A small patch of greasy side chains ringed by charges of both signs sets a binder two tasks: cover the nonpolar middle, and get along with the charges around it. That was the problem on this target, a thioredoxin-like [2Fe-2S] ferredoxin from Peptostreptococcaceae, and the binder was a 113-residue nanobody. The structures and the gains or losses in binding were all computed, and none was checked by measurement.

Target sequence: MKNLNIDICCGARCTMMGAVDLLEKAESFKSVFPDDNIIVQVVPCTQECKGTKTSAAPIVTINNEKMLNATPQKVMEKMMEVLR

Starting nanobody: QVQLQESGGGLVQPGGSLRLSCAASGTGADLLAMGWYRQAPGKERELVASIILDDFIKYAESVEGRFTISRDNVKNTLYLQMNSLKPEDTAMYYCRDERRKSWGQGTQVTVSS

Predicted structure:
Amino acid sequence: MKNLNIDICCGARCTMMGAVDLLEKAESFKSVFPDDNIIVQVVPCTQECKGTKTSAAPIVTINNEKMLNATPQKVMEKMMEVLR
Amino acid sequence: QVQLQESGGGLVQPGGSLRLSCAASGTGADLLAMGWYRQAPGKERELVASIILDDFIKYAESVEGRFTISRDNVKNTLYLQMNSLKPEDTAMYYCRDERRKSWGQGTQVTVSS
């Protein structure tokens, strides 16, 4: 049994940049890997993208490792590295 | 319990092609999260390709553009199409059920002139 914790930022910028799709993809892993402990959480905006012209959104944290400019492919690959 | 059986390996010349099959059987057999791995003599087993659900496919950099992973859910069979084969692709190839952490027995691929 593997432990996977995923925190997805719910701030307006992260939502606009695709955090909802990331949430849906992460939730789908619970049914695919029922024998692993997968926790998906929506977390408050950390404001890490403030004050720059380059957006860091969407922001996802996987097992305490922060991912900036997250994409469905990057998130899925990181999740599989943990579950493998 | 899921059982996995690989087939389709063999001896092929450089530049040739092979298609590996991995038949899944047993109670609860499905192909939702599957991978192909290989192990050359004296090396660690490495991921070659994986397919998760219908839309997440990853290839090792060394095989990208030459190998294609696919599955047939009606036949419960996973495939690996290997094109433009090179001597460095020589290895025992295994399929793995990533959900259940179970392995097939392997099929040998040898690329030699």

Numbering runs sequentially along each chain, without an antibody numbering scheme. Mutated residues always belong to the nanobody, and the partners they touch belong to the target. Each mutant was built on, and compared with, the best design so far.

The first mutant changed CDR2, with valine in place of Ile52, glycine in place of Leu53 and glutamate in place of Asp55. Ile52 had rested on the target's Phe29 and Met80, Leu53 on Val32, and Asp55 had paired with Lys25. When the three were modeled, the complex was stabilized, and all were kept. Val52 added Val32 to its contacts, Gly53 touched nothing steadily and Glu55 retained the salt bridge. The binder's Phe56 left Pro72 and reached Glu77 and Met80, so perhaps a slimmer loop settled more snugly.

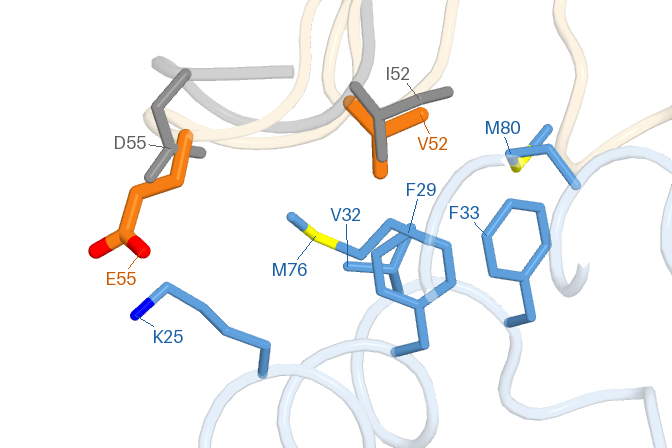
Valine for Ile52 and glutamate for Asp55 near Lys25, Phe29 and Met80, with old side chains gray, new ones orange and target residues blue. Each close-up shows one of several predicted models, with close polar atoms joined by dashes; the description keeps to bonds found in a majority of the models.

Next came glutamate in place of Lys58, which had formed a salt bridge with the target's Glu77. For this binder, the charge reversal was predicted to help binding, and it was carried forward. Glu58 still lay against Glu77, now a like charge, but paired with Arg84, a partnership that apparently outweighed the repulsion. The binder's Val52 also shifted from Val32 to Phe33.

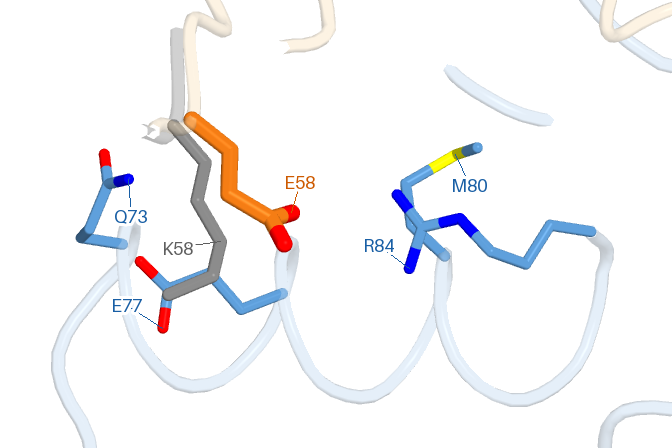
Glutamate for Lys58, with the target's Glu77, Met80 and Arg84.

Serine in place of Glu55 was then combined with valine in place of both Phe56 and Glu98. Glu55 had paired with Lys25, Glu98 had touched Met80, and Phe56 had spread across Phe29, Gln73, Met76, Glu77 and Met80. The computed verdict was a severely impaired binder. No reliable pose emerged, plausibly because two acids and a broad ring vanished together.

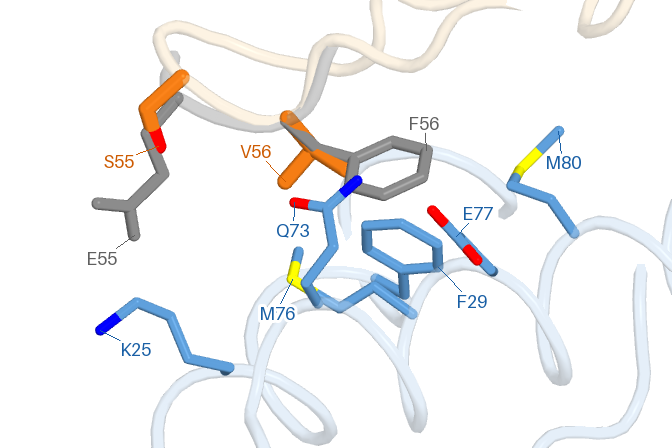
Valine for Phe56 and serine for Glu55, laid onto the earlier pose near Lys25, Phe29 and Met76.

Another mutant had valine in place of Ala33, aspartate in place of Glu55 and tyrosine in place of Phe56. The alanine had touched the target's Phe33, while the other two held Lys25 and the helical patch around Met76. When this was modeled, the complex was greatly destabilized. Asp55 kept the bridge, but Val33 moved to Met80 and Tyr56 retained only Gln73 and Met76. The added bulk or the hydroxyl may have disturbed the packing.

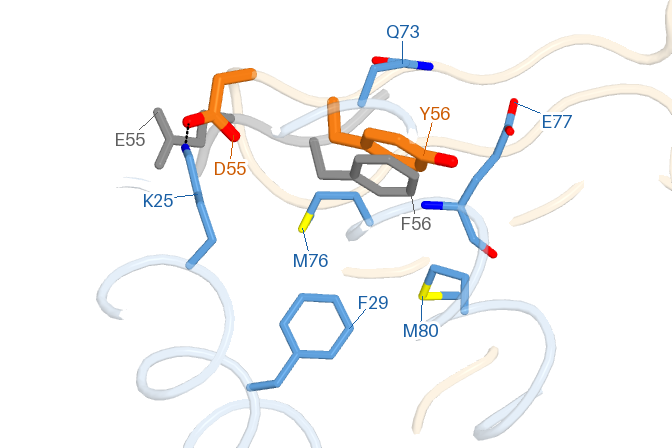
Tyrosine for Phe56 and aspartate for Glu55, with Lys25, Phe29, Gln73 and Met76.

Tyrosine in place of Ile57 altered a residue whose backbone hydrogen-bonded to the target's Gln73. The mutation was predicted to be roughly binding-neutral, and isoleucine stayed. The hydrogen bond survived, as one would expect of a contact that needs no particular side chain.

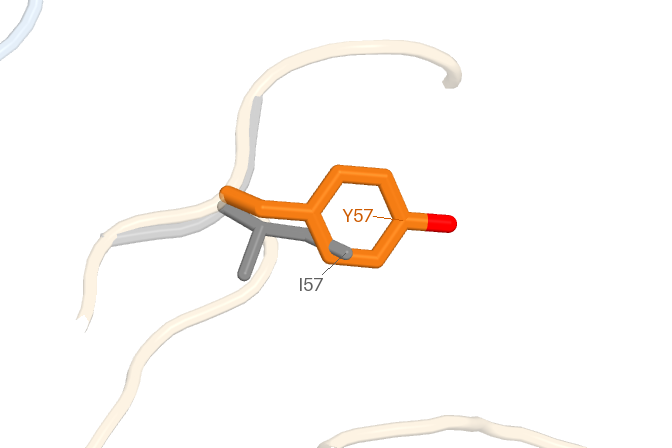
Tyrosine for Ile57, with no target residue close enough to draw.

Glutamine in place of both Glu55 and Glu98 came with arginine in place of Glu58. These acids had engaged Lys25, Met80, and Glu77 and Arg84, respectively. The prediction was a much weaker binder. It adopted a different pose, with Arg58 at Asp36, Leu83 and Arg84, Gln98 on Pro34, and Gln55 only grazing Arg84. The original orientation probably depended on some of that negative charge.

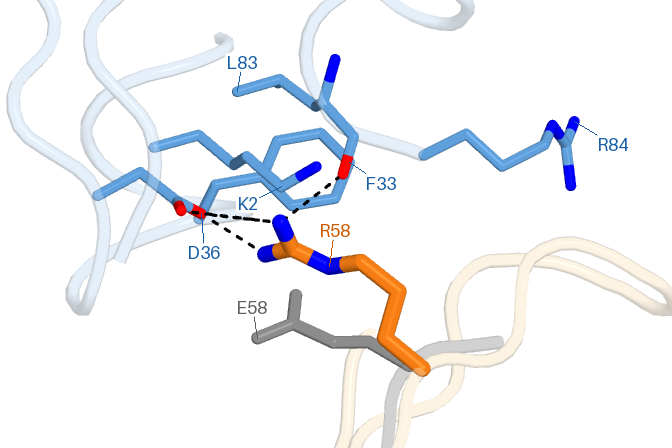
Arginine for Glu58, with the old binder laid onto the new pose near Asp36, Leu83 and Arg84.

Valine in place of Leu32, tyrosine in place of Phe56 and phenylalanine in place of Ile57 followed. The leucine had brushed the target's Val32, Phe56 had covered its five partners, and Ile57 had bonded to Gln73. In the model, the complex was destabilized. The new valine packed against the target's Val32 and the backbone bond held, but Tyr56 missed Phe29. Both tyrosine mutants at position 56 lost that contact, hinting that the hydroxyl fitted poorly.

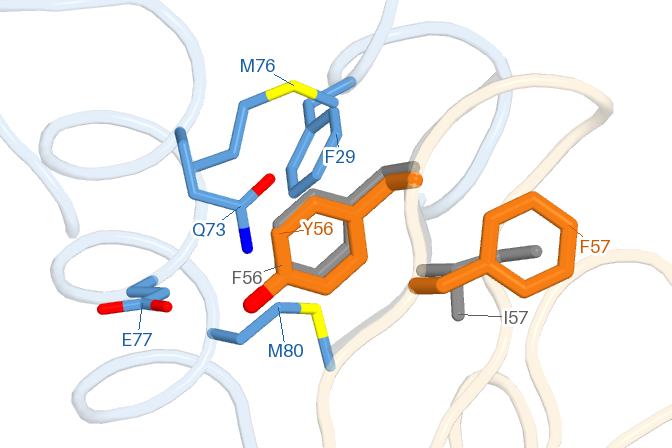
Tyrosine for Phe56 and phenylalanine for Ile57, with Phe29, Gln73, Met76, Glu77 and Met80.

The next mutant carried glutamine in place of Glu55, lysine in place of Glu98 and tyrosine in place of Arg99. The acids had met Lys25 and Met80, while Arg99, in CDR3, had lain on the target's Val32 and Phe33 and hydrogen-bonded to the Val32 backbone. Together these mutations were predicted to hinder binding severely. There was no trustworthy pose, though a new positive charge near Arg84 was one possible culprit.

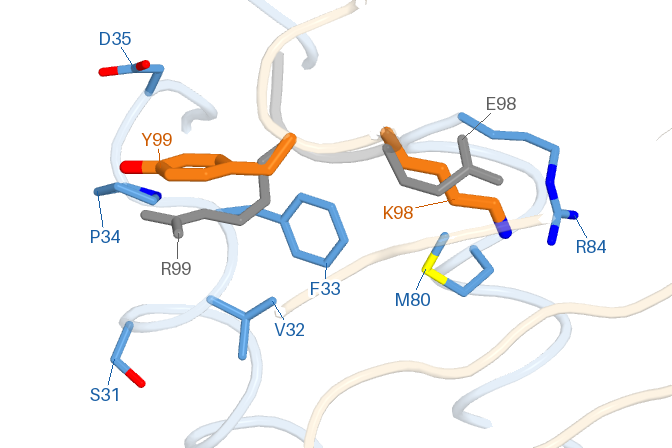
Tyrosine for Arg99 and lysine for Glu98, laid onto the earlier pose near Val32, Phe33 and Arg84.

Threonine in place of Gly53, leucine in place of Phe56 and aspartate in place of Glu98 changed a glancing contact with Val32, the ring on the helical patch and a contact with Met80. The computed verdict was an essentially equivalent binder, and it was not adopted. Leu56 held only Met76, Glu77 and Met80, but Thr53 packed against Val32 and Asp98 paired with Arg84. Gains and losses may have canceled.

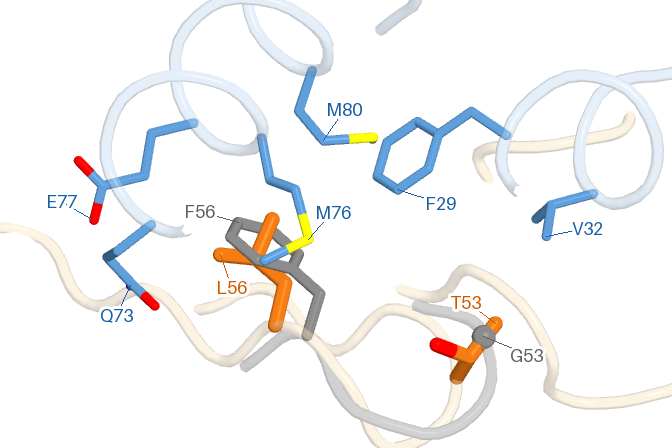
Leucine for Phe56 and threonine for Gly53, with Phe29, Val32, Met76 and Met80.

Then came asparagine in place of Asp30, aspartate in place of Glu55 and arginine in place of Lys101. Asp30 had no steady partner, Glu55 had paired with Lys25, and Lys101 had hydrogen-bonded to the backbone of Leu83. When these were modeled, the complex was stabilized, making this the best design so far. Asn30 stayed free and Asp55 kept the bridge. Arg101 retained the Leu83 bond, paired with Asp36 and lay against Lys2 despite their like charges. Its broad guanidinium group may have served several partners at once, although its effect was never isolated.

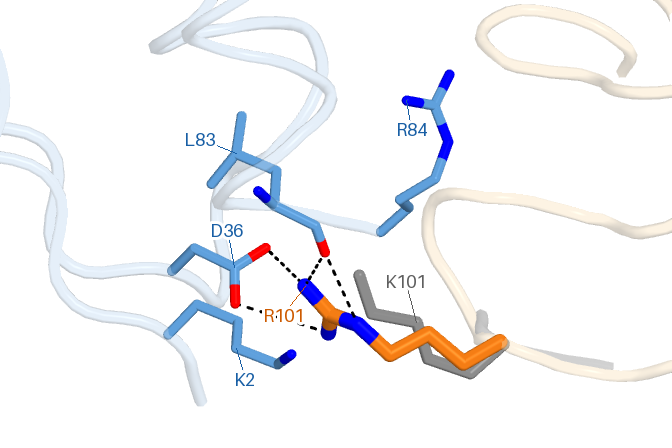
Arginine for Lys101, with Lys2, Asp36, Leu83 and Arg84.

Glycine in place of Ser50 removed a side chain that had only skimmed the target's Arg84. Predicted binding hardly changed, and serine stayed. Gly50 had no steady contact, and the binder's Val52 and Phe56 lost Phe33 and Met80, respectively, at no evident cost. The serine probably contributed little.

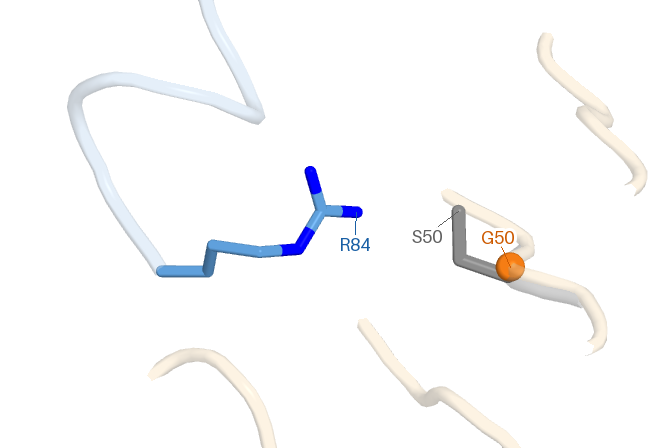
Glycine for Ser50, beside the target's Arg84.

Arginine in place of Asp55, valine in place of Ile57 and tryptophan in place of Arg101 affected the residues holding Lys25, Gln73, and the corner formed by Lys2, Asp36 and Leu83. The predicted result was a badly impaired binder with no dependable pose. In the earlier orientation, Arg55 would have faced a like charge and Trp101 could not have formed a salt bridge with Asp36, so either may have contributed.

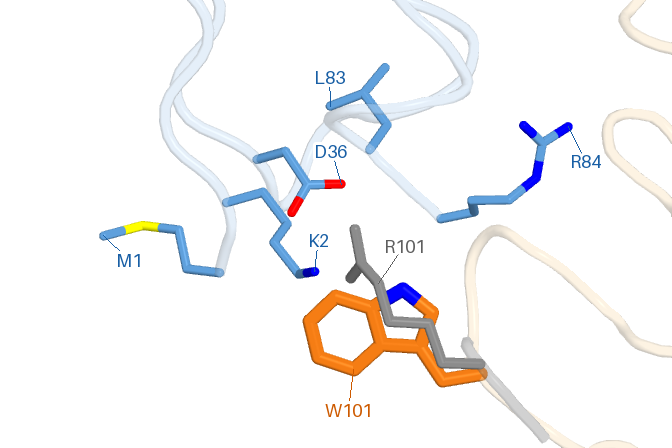
Tryptophan for Arg101, laid onto the earlier pose near Lys2, Asp36 and Leu83.

Isoleucine in place of Phe56 was tried with lysine in place of Glu58 and glutamate in place of Arg96. Phe56 had covered the helical patch, Glu58 had paired with Arg84, and Arg96 had just reached that same arginine. In the model, the complex was strongly destabilized, and no convincing pose was found. Lysine at 58 had already fared worse than glutamate, and losing the ring may have added to the damage.

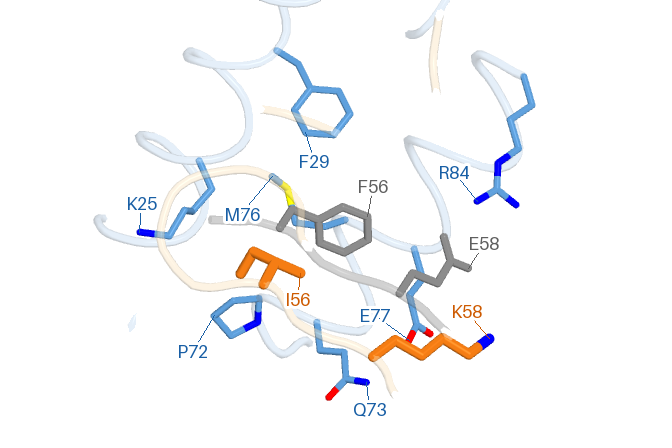
Isoleucine for Phe56 and lysine for Glu58, with Phe29, Met76, Glu77 and Arg84.

Phenylalanine in place of Leu32 accompanied lysine in place of Arg99 and tryptophan in place of Arg101. The leucine had grazed the target's Val32, and the arginines had bonded to the backbone at Val32 and Leu83. The combination was predicted to hinder binding greatly. Without a credible pose, the loss of both guanidinium groups was only a suspected cause.

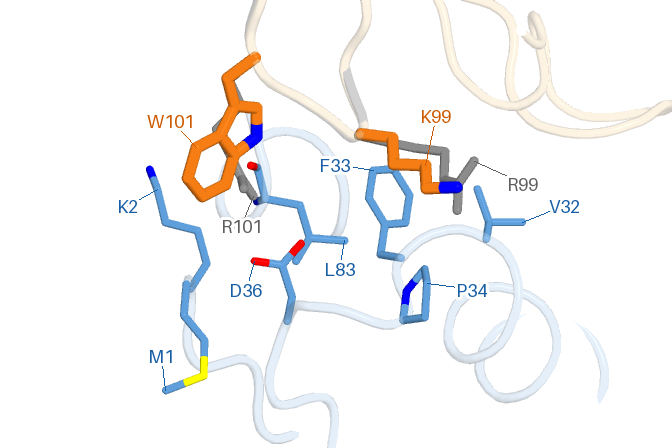
Lysine for Arg99 and tryptophan for Arg101, laid onto the earlier pose near Val32, Phe33, Asp36 and Leu83.

Leucine in place of Ile57 revisited the residue bonded to the target's Gln73. The computed verdict was a roughly equivalent binder, so isoleucine remained. The backbone bond persisted, again suggesting that this side chain mattered little.

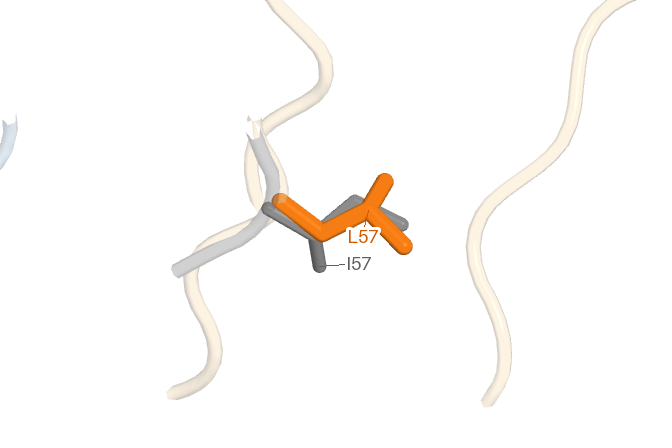
Leucine for Ile57, with no target residue near enough to show.

Isoleucine in place of Ser50, alanine in place of Gly53 and phenylalanine in place of Arg96 changed three marginal contacts, with Arg84, Val32 and Arg84, respectively. When they were modeled, the complex was heavily destabilized. Ile50 reached Met80, Ala53 remained marginal and Phe96 had no steady partner. The binder's framework residues Tyr37 and Leu47 both lost Arg84, suggesting that nonpolar bulk had spoiled the arginine's surroundings.

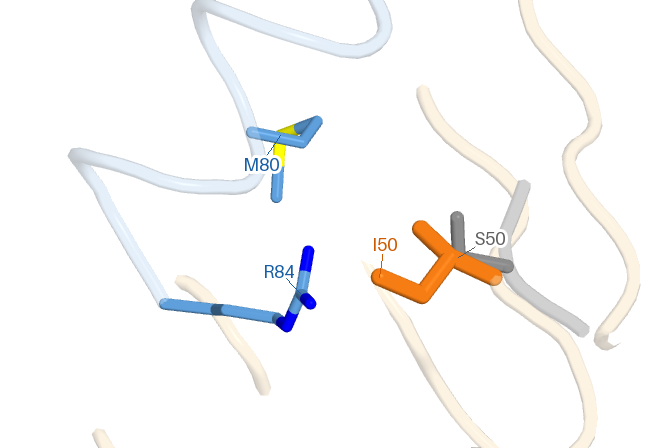
Isoleucine for Ser50, with the target's Met80 and Arg84.

Leucine in place of Ile57 returned, alongside asparagine in place of Glu98 and valine in place of Arg99. The old residues had met Gln73, Met80, and Val32 and Phe33, respectively. Predicted binding fell sharply. All three kept those partners, but Val99 lacked the hydrogen bond to the Val32 backbone. Since Leu57 alone had been neutral, that lost bond or the missing charges in CDR3 probably mattered.

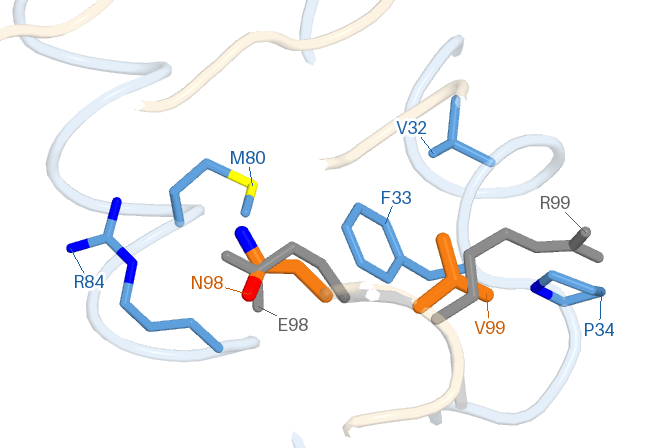
Valine for Arg99 and asparagine for Glu98, with Val32, Phe33, Met80 and Arg84.

Isoleucine in place of Val52 was combined with arginine in place of Glu98 and alanine in place of Arg99. Val52 had touched Phe29, Phe33 and Met80, Glu98 had touched Met80, and Arg99 had held Val32 and Phe33. The prediction was a greatly impaired binder. Ile52 and Arg98 preserved their contacts, but Ala99 kept only Phe33. The binder's Tyr37 and Leu47 lost Arg84, which Arg98 may have repelled.

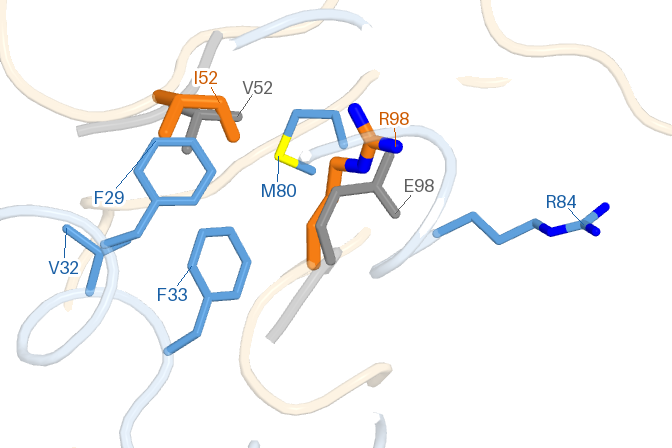
Isoleucine for Val52 and arginine for Glu98, with Phe29, Phe33, Met80 and Arg84.

Isoleucine in place of Val52 was also tried with leucine in place of Glu58 and lysine in place of Arg101. Val52 had sat on the nonpolar patch, and the other two had paired with Arg84 and Asp36. When this was modeled, the complex was greatly destabilized. Ile52 kept its partners, Leu58 lay on Met76 and Glu77, and Lys101 retained only the Leu83 bond. Both salt bridges were gone and the binder's Phe56 slid toward Lys25, which together probably accounted for the loss.

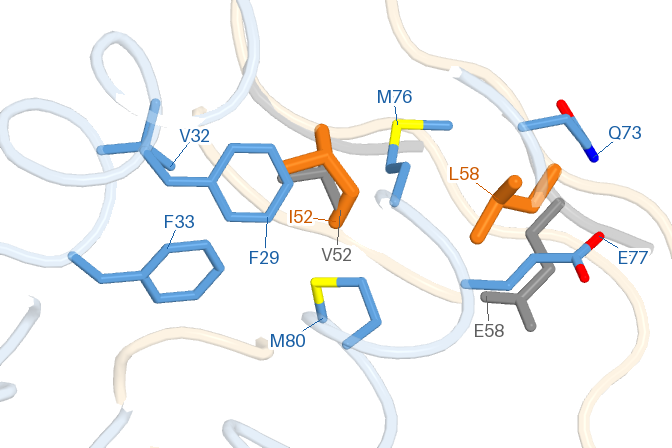
Isoleucine for Val52 and leucine for Glu58, with Phe29, Met76, Glu77 and Met80.

The best design overall was therefore the tenth mutant, which differed from the start by Asn30, Val52, Gly53, Glu58 and Arg101. It was predicted to bind far better than the starting nanobody, though its modeled interface was only moderately certain.

Final nanobody: QVQLQESGGGLVQPGGSLRLSCAASGTGANLLAMGWYRQAPGKERELVASIVGDDFIEYAESVEGRFTISRDNVKNTLYLQMNSLKPEDTAMYYCRDERRRSWGQGTQVTVSS

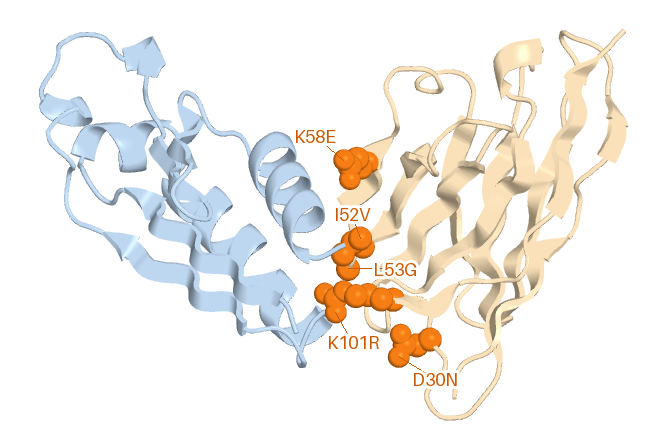
The whole final complex, with the target pale blue, the binder pale orange and side chains that differ from the start as orange spheres.

For the target's nonpolar middle of Phe29, Phe33, Met76 and Met80, the predictions favored alanine at binder position 33, a compact valine at 52 and phenylalanine at 56. Leucine at 56 was tolerated in one combination, whereas tyrosine, valine and isoleucine there appeared only in poorer mutants. Position 57 worked through its backbone and accepted tyrosine or leucine.

Around the rim, they favored either acid at 55 for the target's Lys25, and glutamate at 58 for Arg84, the only gain traced to a single mutation. An acid was also preferred at 98, as were arginines at 99 and 101, which bonded to the target's backbone and, from 101, reached Asp36. The changes to avoid were neutralizing or reversing those acids, giving up the arginines, and crowding the place where the binder's Tyr37 and Leu47 met Arg84. Most of these warnings came from combined mutations, so they are firmer as a pattern than for any one residue.